Biochemist: The target is an AZL_007920/MXAN_0976 family protein from Alphaproteobacteria.

Target sequence: MKHILALCAATTLALPAFAEQPVTINFAAEIDGKAFSCTETYDNLGSTDASVKGTDYRMFVSAPALIRTDGTLQPIALEQDGKWQVDDTALLDFEDGTAGCNGTGNADMNTSLRGTVPEGEYQGLAFNIAVPFEKNHGDPTLAPAPLNATGMFWNWRGGYRFVRIDMVPTDKAENGPKGWFLHLGSTMCKAASKTEAPSACANPNNLSVTFAEFDPVSNLVVIDPAPVVAEADLRINAADTSPGCMSFPGDADCVTVMEKLGMAYEDIPAGPQQLVSVR

Starting minibinder: MSKKYKIFGFRASDIKTEEDFDKFMMMAQHELEEPEDFDEEELEELEELVELLIEVFFKPEGSEEYKRLNREFERKFERLAEKVDRRKRRE

This is the structural model for those sequences.
């Protein structure tokens, strides 16, 4: 009886490897269509056409992705730069740490996301204006940059401000608010015990953004609070509330603001978000 | 009857739930970073008040330790709130 040794040739199928291509998503910070700076004054803000200066302008972006021509998402692999981008999360910082921005924050700025995607055809952009829940409730003194930005951190229960745009009305009454603050973040967060980090937030306030048409080479994302605050009077603050809108329930200044951020607020359903657009 | 002064729209007795704690803590944190209402001395007292509130928060409700710390918190809260109110009325 002959034993036939079958030589199995292992055929290695070489799958096509897609080369990576760099991608930069550029952001512009504006107030009522005018470039933000710590020294400029901006007019026509809110329901009473207030004049303001801006003293802070920072935003977290997470899970950035390009949209393929078939409508599926391709995550942007963010450059891990040890400063502005960690994992899938980035801090955009348009304040310059000068006296015009209260001498706080960071002298350096960051106005873009930087990373790579597989080489290919892309038609759109998606991202969240949020810190992911699993990163949002840690200790910022132990967190990697940019999550060590304590000026973006409320506390371990609420986590980070996803948006911080601080305005100071320059034409208010003497006893009017000293600042008007637009802060977006998670609220109504609960933990299994008081000594643990929260397990969920009733108001996550994660703003999902999708631009069905976006070209990283020729387009930029414009951030502008003016449409968001268009129905608020920036010269006043509702009695017994935080200055401006800081996302917490029970603030009359938040009603139209949160709706225009694309967030449901108490009994008011979300509207279309108006904070960011494509130019 | 003692007056009930406010800090950030709260009387001391209004900080009852975890939601009240979270809102007060958020407003206090922002004031400590970007002072709007408190002068330099009052900010030091606000920081001490916040530390005490955190201690109260971590105690079991109904414990003798909770009751003692909460009475101290309320007393310090009312003193600071009154101090701020009186200074602002003079300005």
């Amino acid at each position: 009886m002959k034993h036939i040794l079958a030589l199995c040739a292992a055929t290695t199928l070489a799958l096509p490897a897609f080369a990576e291509q760099p991608v930069t998503i550029n952001f512009a910070a504006e107030i009522d269509g005018k470039a933000f700076s710590c020294t400029e004054t901006y007019d026509n803000l809110g329901s009473t056409d207030a004049s303001v200066k801006g003293t802070d302008y920072r935003m977290f972006v997470s899970a950035p992705a390009l949209i393929r021509t078939d409508g599926t998402l391709q995550p942007i692999a963010l450059e891990q730069d040890g400063k502005w981008q960690v994992d899938d999360t980035a801090l955009l910082d348009f304040e310059d740490g000068t006296a015009g921005c209260n001498g706080t924050g960071n002298a350096d700025m960051n106005t873009s996301l930087r990373g790579t995607v597989p080489e290919g055809e892309y038609q759109g952009l998606a991202f969240n204006i949020a810190v992911p829940f699993e990163k949002n409730h840690g200790d910022p003194t132990l967190a990697p940059a940019p999550l060590n930005a304590t000026g973006m951190f409320w506390n371990w229960r609420g986590g980070y401000r996803f948006v911080r745009i601080d305005m100071v009305p320059t034409d208010k009454a003497e006893n009017g608010p000293k600042g008007w603050f637009l802060h977006l973040g998670s609220t109504m967060c609960k933990a299994a015990s008081k000594t643990e980090a929260p397990s969920a937030c009733a108001n996550p306030n994660n703003l999902s953004v999708t631009f069905a048409e976006f070209d990283p080479v020729s387009n930029l994302v414009v951030i502008d609070p003016a449409p968001v605050v268009a129905e608020a009077d920036l010269r006043i603050n509702a009695a017994d509330t935080s200055p401006g809108c800081m996302s917490f329930p029970g603030d009359a200044d938040c009603v139209t603001v949160m709706e225009k951020l694309g967030m449901a607020y108490e009994d008011i359903p979300a509207g279309p978000q108006q904070l960011v657009s494509v130019r | 009857m003692s007056k009930k002064y406010k800090i950030f729209g709260f009387r001391a007795s209004d900080i009852k739930t975890e939601e009240d704690f979270d809102k007060f803590m958020m407003m206090a944190q922002h004031e400590l970073e970007e002072p709007e209402d408190f002068d330099e001395e009052e900010l030091e007292e606000l920081e001490e008040l916040v530390e005490l509130l955190i201690e109260v928060f971590f105690k079991p409700e109904g414990s003798e330790e909770y009751k003692r710390l909460n009475r101290e918190f309320e007393r310090k809260f009312e003193r600071l709130a009154e101090k701020v109110d009186r200074r602002k009325r003079r300005e």

All structures and effects here are computed predictions, and none is confirmed by experiment.

What do the binder mutations K23I and F57E do in the first round?

Structural biologist: The pair ranks worse, so the starting design remains the baseline. In helix 1, position 23 touches target F248 either way. In helix 2, F57 lies against target W156, R157 and K194, whereas glutamate offers only a salt bridge to R157, probably a poor trade for aromatic packing.

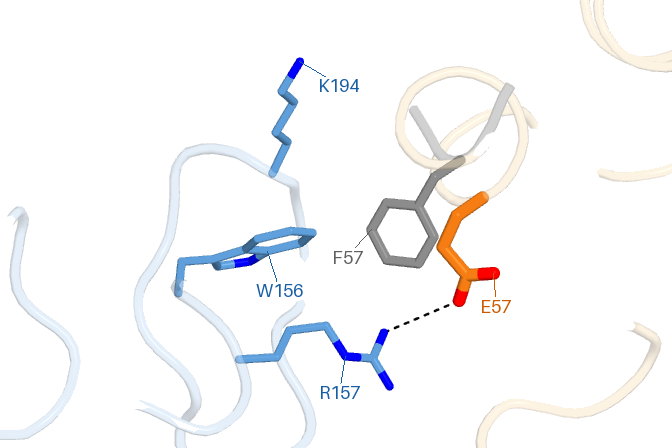
F57E near target W156, R157 and K194, with the old side chain gray, the new one orange and target residues blue. Only one of the repeated predictions is pictured each time, with dashes for its possible hydrogen bonds; some don't hold up in repeat predictions, and the text doesn't count them.

Biochemist: What about G9R, H30N and D37S?

Structural biologist: They are predicted to diminish binding greatly. Beforehand, H30 in helix 1 rests on target F181, H183 and M246, while the binder's loop residues G9 and D37 make little or no contact. The mutant cannot be placed reliably, so its contacts offer no explanation.

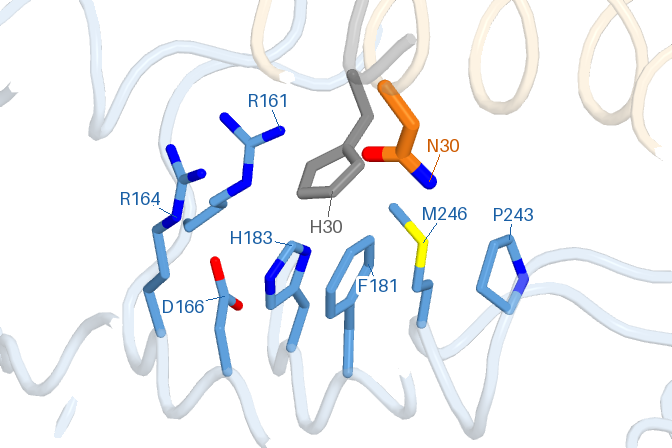
H30N with target residues including F181, H183 and M246.

Biochemist: And K3G with F58Y?

Structural biologist: That ranks better and becomes the baseline. Binder position 3, in a loop, has no lasting contact, which points to position 58 in helix 2. Tyrosine keeps phenylalanine's packing on target W156, lies against A192 and S193, and hydrogen-bonds to R157 and the A191 backbone. A ring with a polar tip seems to suit this site.

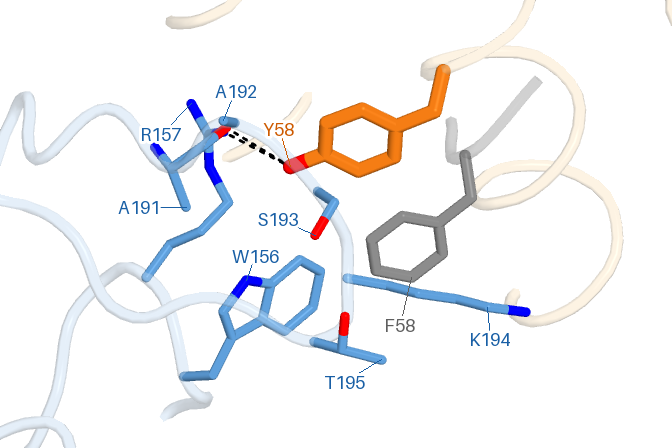
F58Y among target W156, R157 and A191 through T195.

Biochemist: How do E18N and M25Y fare in helix 1?

Structural biologist: They are expected to reduce affinity sharply, and are dropped. Asparagine replaces a salt bridge to target R157 with a hydrogen bond and packing. Tyrosine presses on target N155 and W156, which methionine only grazes. Either the lost charge or the added bulk could be responsible.

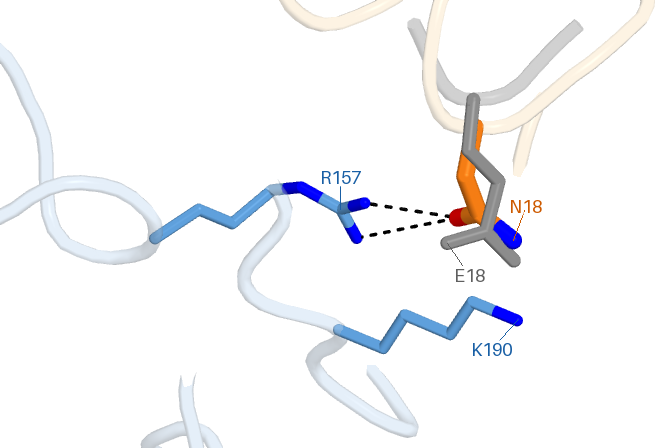
E18N beside target R157 and K190.

Biochemist: What happens with E18D and E55D?

Structural biologist: The predicted effect is positive, and both join the baseline. Binder E18 forms a salt bridge only with target R157, whereas the shorter aspartate pairs with K190 too. In helix 2, position 55 goes from no stable contact to a salt bridge with target K194. Both acids appear better placed for this basic patch, though their contributions cannot be separated.

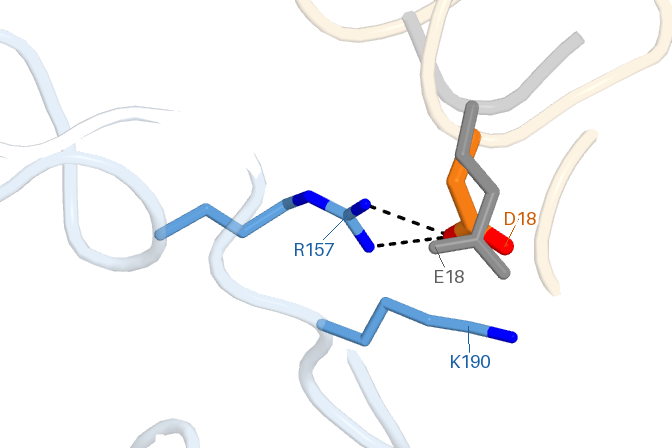
E18D beside target R157 and K190.

Biochemist: What do Q29N and E34H do?

Structural biologist: The ranking hardly moves, so the baseline stays. Shortening position 29 in helix 1 loosens its contact with target W154. In the following loop, histidine gives up a salt bridge to target R164 and a hydrogen bond to N102, but hydrogen-bonds to R164, meets F181 and removes a negative charge near D166. Gains and losses may cancel.

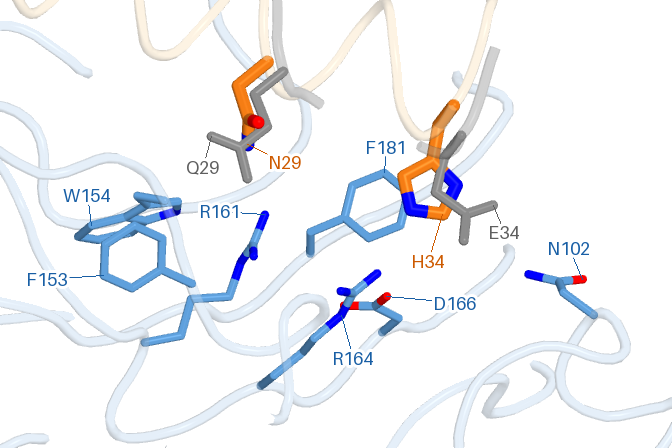
E34H and Q29N with target residues including W154, R164, D166 and F181.

Biochemist: And E36D with R75E?

Structural biologist: Predicted binding is essentially unchanged, and neither is kept. At loop position 36, aspartate still touches target K178 but loses glutamate's hydrogen bonds to it, suggesting that these matter little. Binder position 75, in helix 3, does not engage the target with either charge.

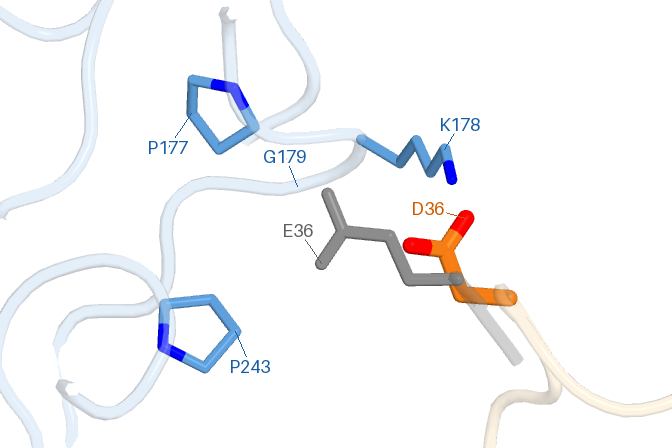
E36D near target P177, K178, G179 and P243.

Biochemist: How does a round with M27H and Y58D go?

Structural biologist: By the model, that design is far less likely to bind. Aspartate merely brushes target K194, giving up tyrosine's hydrogen bonds and its broad packing around W156. In helix 1, histidine keeps methionine's contact with target S242 but loses T241. Losing the ring is a plausible cause, though M27H may share the blame.

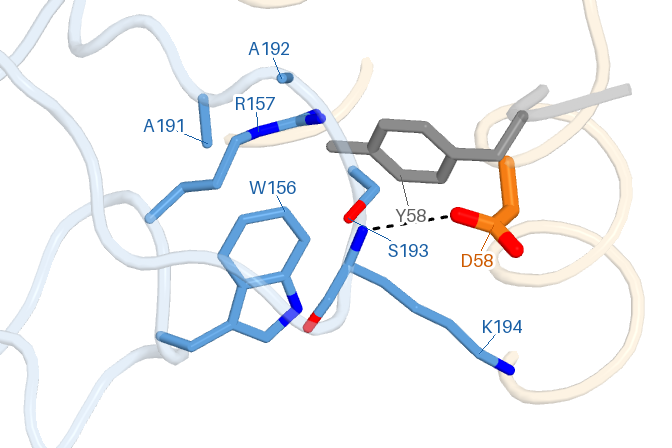
Y58D among target W156, R157 and A191 through K194.

Biochemist: What about M25L with Y58F?

Structural biologist: The predicted effect is negative. Phenylalanine preserves the ring's packing but cannot hydrogen-bond to target R157 or the A191 backbone. That fits a useful role for the hydroxyl, as the earlier F58Y round suggests. However, leucine also sits more closely against target N155 and W156 than methionine does, and may contribute.

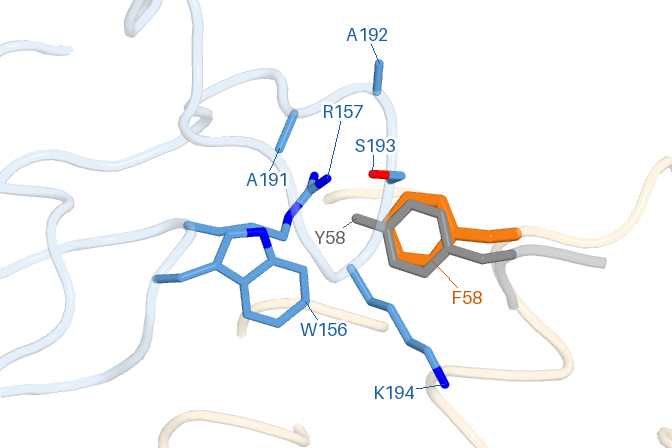
Y58F among target W156, R157 and A191 through K194.

Biochemist: And E19D, D22W and M25L together in helix 1?

Structural biologist: They rank far worse. Binder D22 pairs with target R157 and touches F248; tryptophan instead lies on N155, W156 and R157. Binder F21 loses its packing there, so the large ring may be displacing a neighbor as well as removing a charge. Binder D19 gains a salt bridge to target K190 while binder D18 loses its own, and position 25 stays marginal.

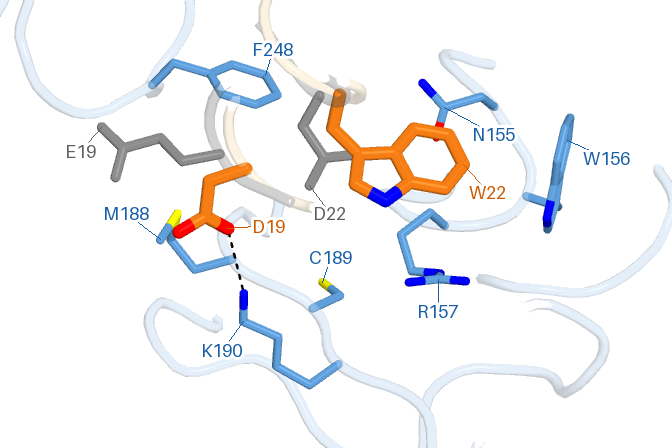
D22W and E19D with target residues including W156, R157, K190 and F248.

Biochemist: What comes of M26A, E33D and E34D?

Structural biologist: Expected affinity is about the same, and the baseline holds. Alanine still touches target W154 and F248, though not M246. Binder D33 loses glutamate's salt bridges to target R161 and R164, while position 34 keeps its bridge to R164. New contacts elsewhere, including binder D37 pairing with target K178, may compensate.

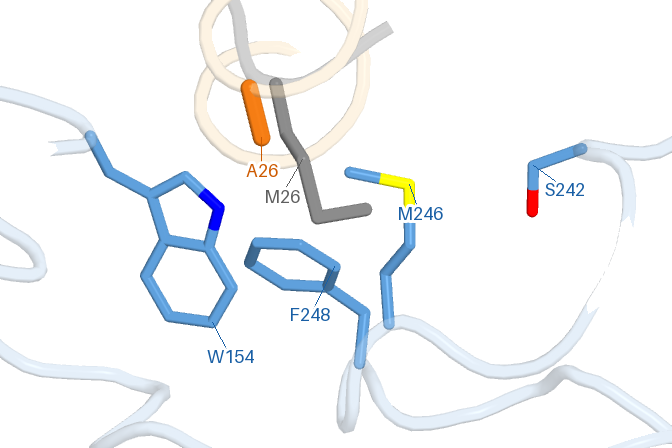
M26A near target W154, S242, M246 and F248.

Biochemist: How about K4E, K59T and D85E?

Structural biologist: The predicted effect is neutral, and none is carried forward. Binder positions 4 and 59 are in loops and 85 is in helix 3. None has a persistent target contact before or after, which probably explains the indifference.

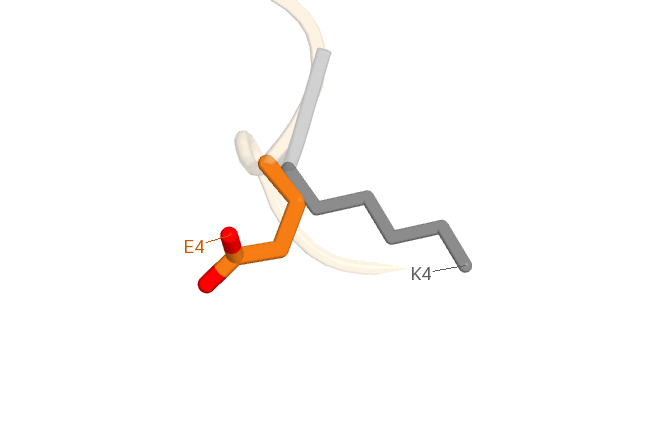
K4E, with no target residue close enough to be drawn.

Biochemist: What do D18Y and F21Q do?

Structural biologist: They are predicted to diminish binding substantially. Tyrosine hydrogen-bonds to target R157 and the backbone of C189 and A191, but forfeits the salt bridges to R157 and K190. One helical turn along, glutamine swaps phenylalanine's packing on target W156 and R157 for a hydrogen bond to R157. Neutral hydrogen bonds apparently cannot replace the charge and packing together.

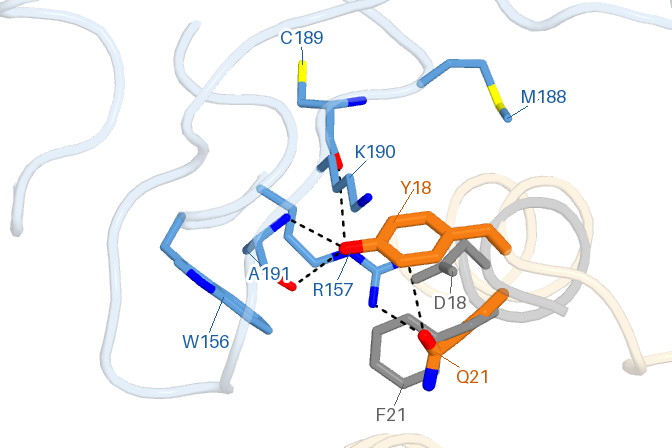
D18Y and F21Q with target residues including W156, R157 and K190.

Biochemist: And K23A, I54E and Y58Q?

Structural biologist: That combination ranks much worse. In helix 2, I54 and Y58 both lie against target W156 and K194; glutamate makes no lasting contact, and glutamine only skims K194 and T195. Alanine keeps target F248 but loses lysine's hydrogen bond to the D240 backbone. Stripping nonpolar cover from the target's tryptophan is a likely cost.

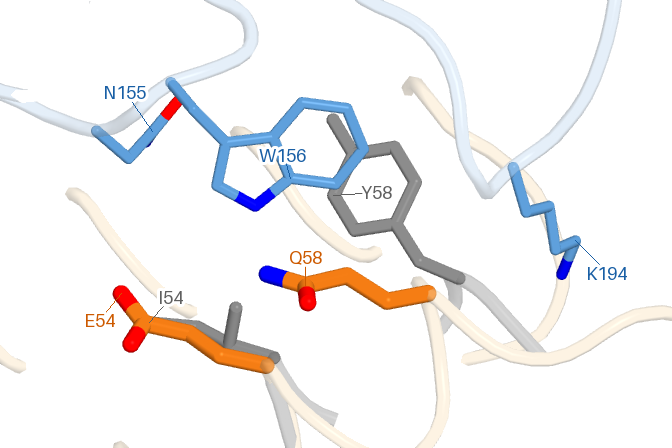
Y58Q and I54E near target N155, W156 and K194, with the old binder laid onto the new pose.

Biochemist: What happens with M27H and E36K?

Structural biologist: The predicted effect is strongly negative. Histidine again loses target T241. Lysine still touches target K178, but lacks glutamate's hydrogen bonds and brings like charges together. Since the E36D design loses those bonds at no apparent cost, charge reversal or M27H is the likelier cause.

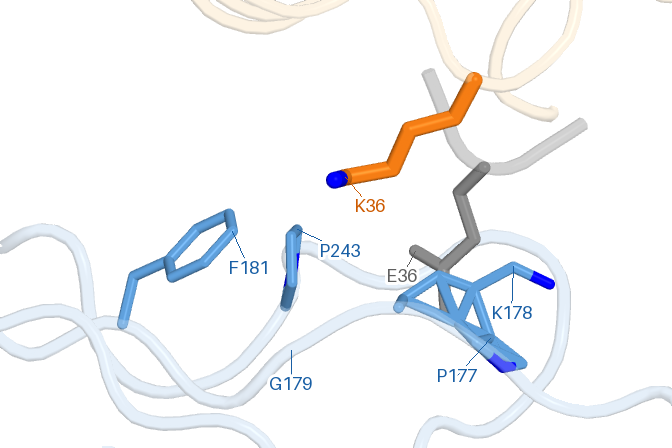
E36K with target residues including K178, G179 and F181.

Biochemist: How do E19Y, M26L and E34H fare?

Structural biologist: They are expected to enhance affinity, and enter the baseline. Tyrosine keeps glutamate's contacts with target M188 and F248, adding packing on P249 and a hydrogen bond to its backbone. Leucine meets target W154, M246 and F248, just as methionine does. Histidine again trades the salt bridge with target R164 for a hydrogen bond and contact with F181. The tyrosine is a tempting explanation, but no variant isolates it.

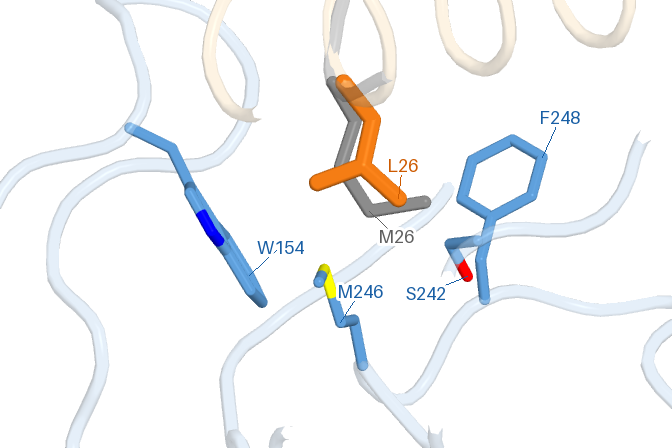
M26L near target W154, S242, M246 and F248.

Biochemist: Which design ranks best overall?

Structural biologist: That one, which ranks far better than the start and has a confidently predicted interface. It carries K3G, E18D, E19Y, M26L, E34H, E55D and F58Y.

Its sequence is: MSGKYKIFGFRASDIKTDYDFDKFMLMAQHELEHPEDFDEEELEELEELVELLIDVFYKPEGSEEYKRLNREFERKFERLAEKVDRRKRRE

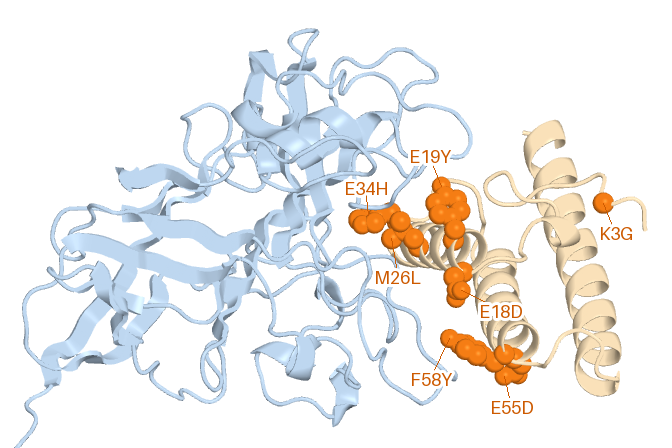
The whole final complex, with the target pale blue, the binder pale orange and side chains that differ from the start as orange spheres.

Biochemist: So what does this target want from a binder?

Structural biologist: The mutations come in groups, so individual preferences are inferences. The predictions favor nonpolar cover for target W156 from binder F21, I54 and Y58, with tyrosine's hydroxyl available for hydrogen bonding. Around it, they favor aspartates at binder positions 18, 22 and 55, facing the basic patch of target R157, K190 and K194.

Along helix 1, the favored design sets aromatic Y19 and nonpolar L26 against the target surface around F248, with binder M27 on target T241. Binder H30 and H34 bring rings to target F181. Positions 26, 29, 33 and 34 of the binder appear fairly tolerant, and changes confined to sites away from the interface do little.

The predictions argue against replacing the binder's F21, I54, F57 or Y58 with acids or amides, or removing the charge at 18 or 22. Substitutions at 25, histidine at 27, lysine at 36 and the G9R, H30N and D37S combination also deserve caution, since they appear only in designs that rank worse.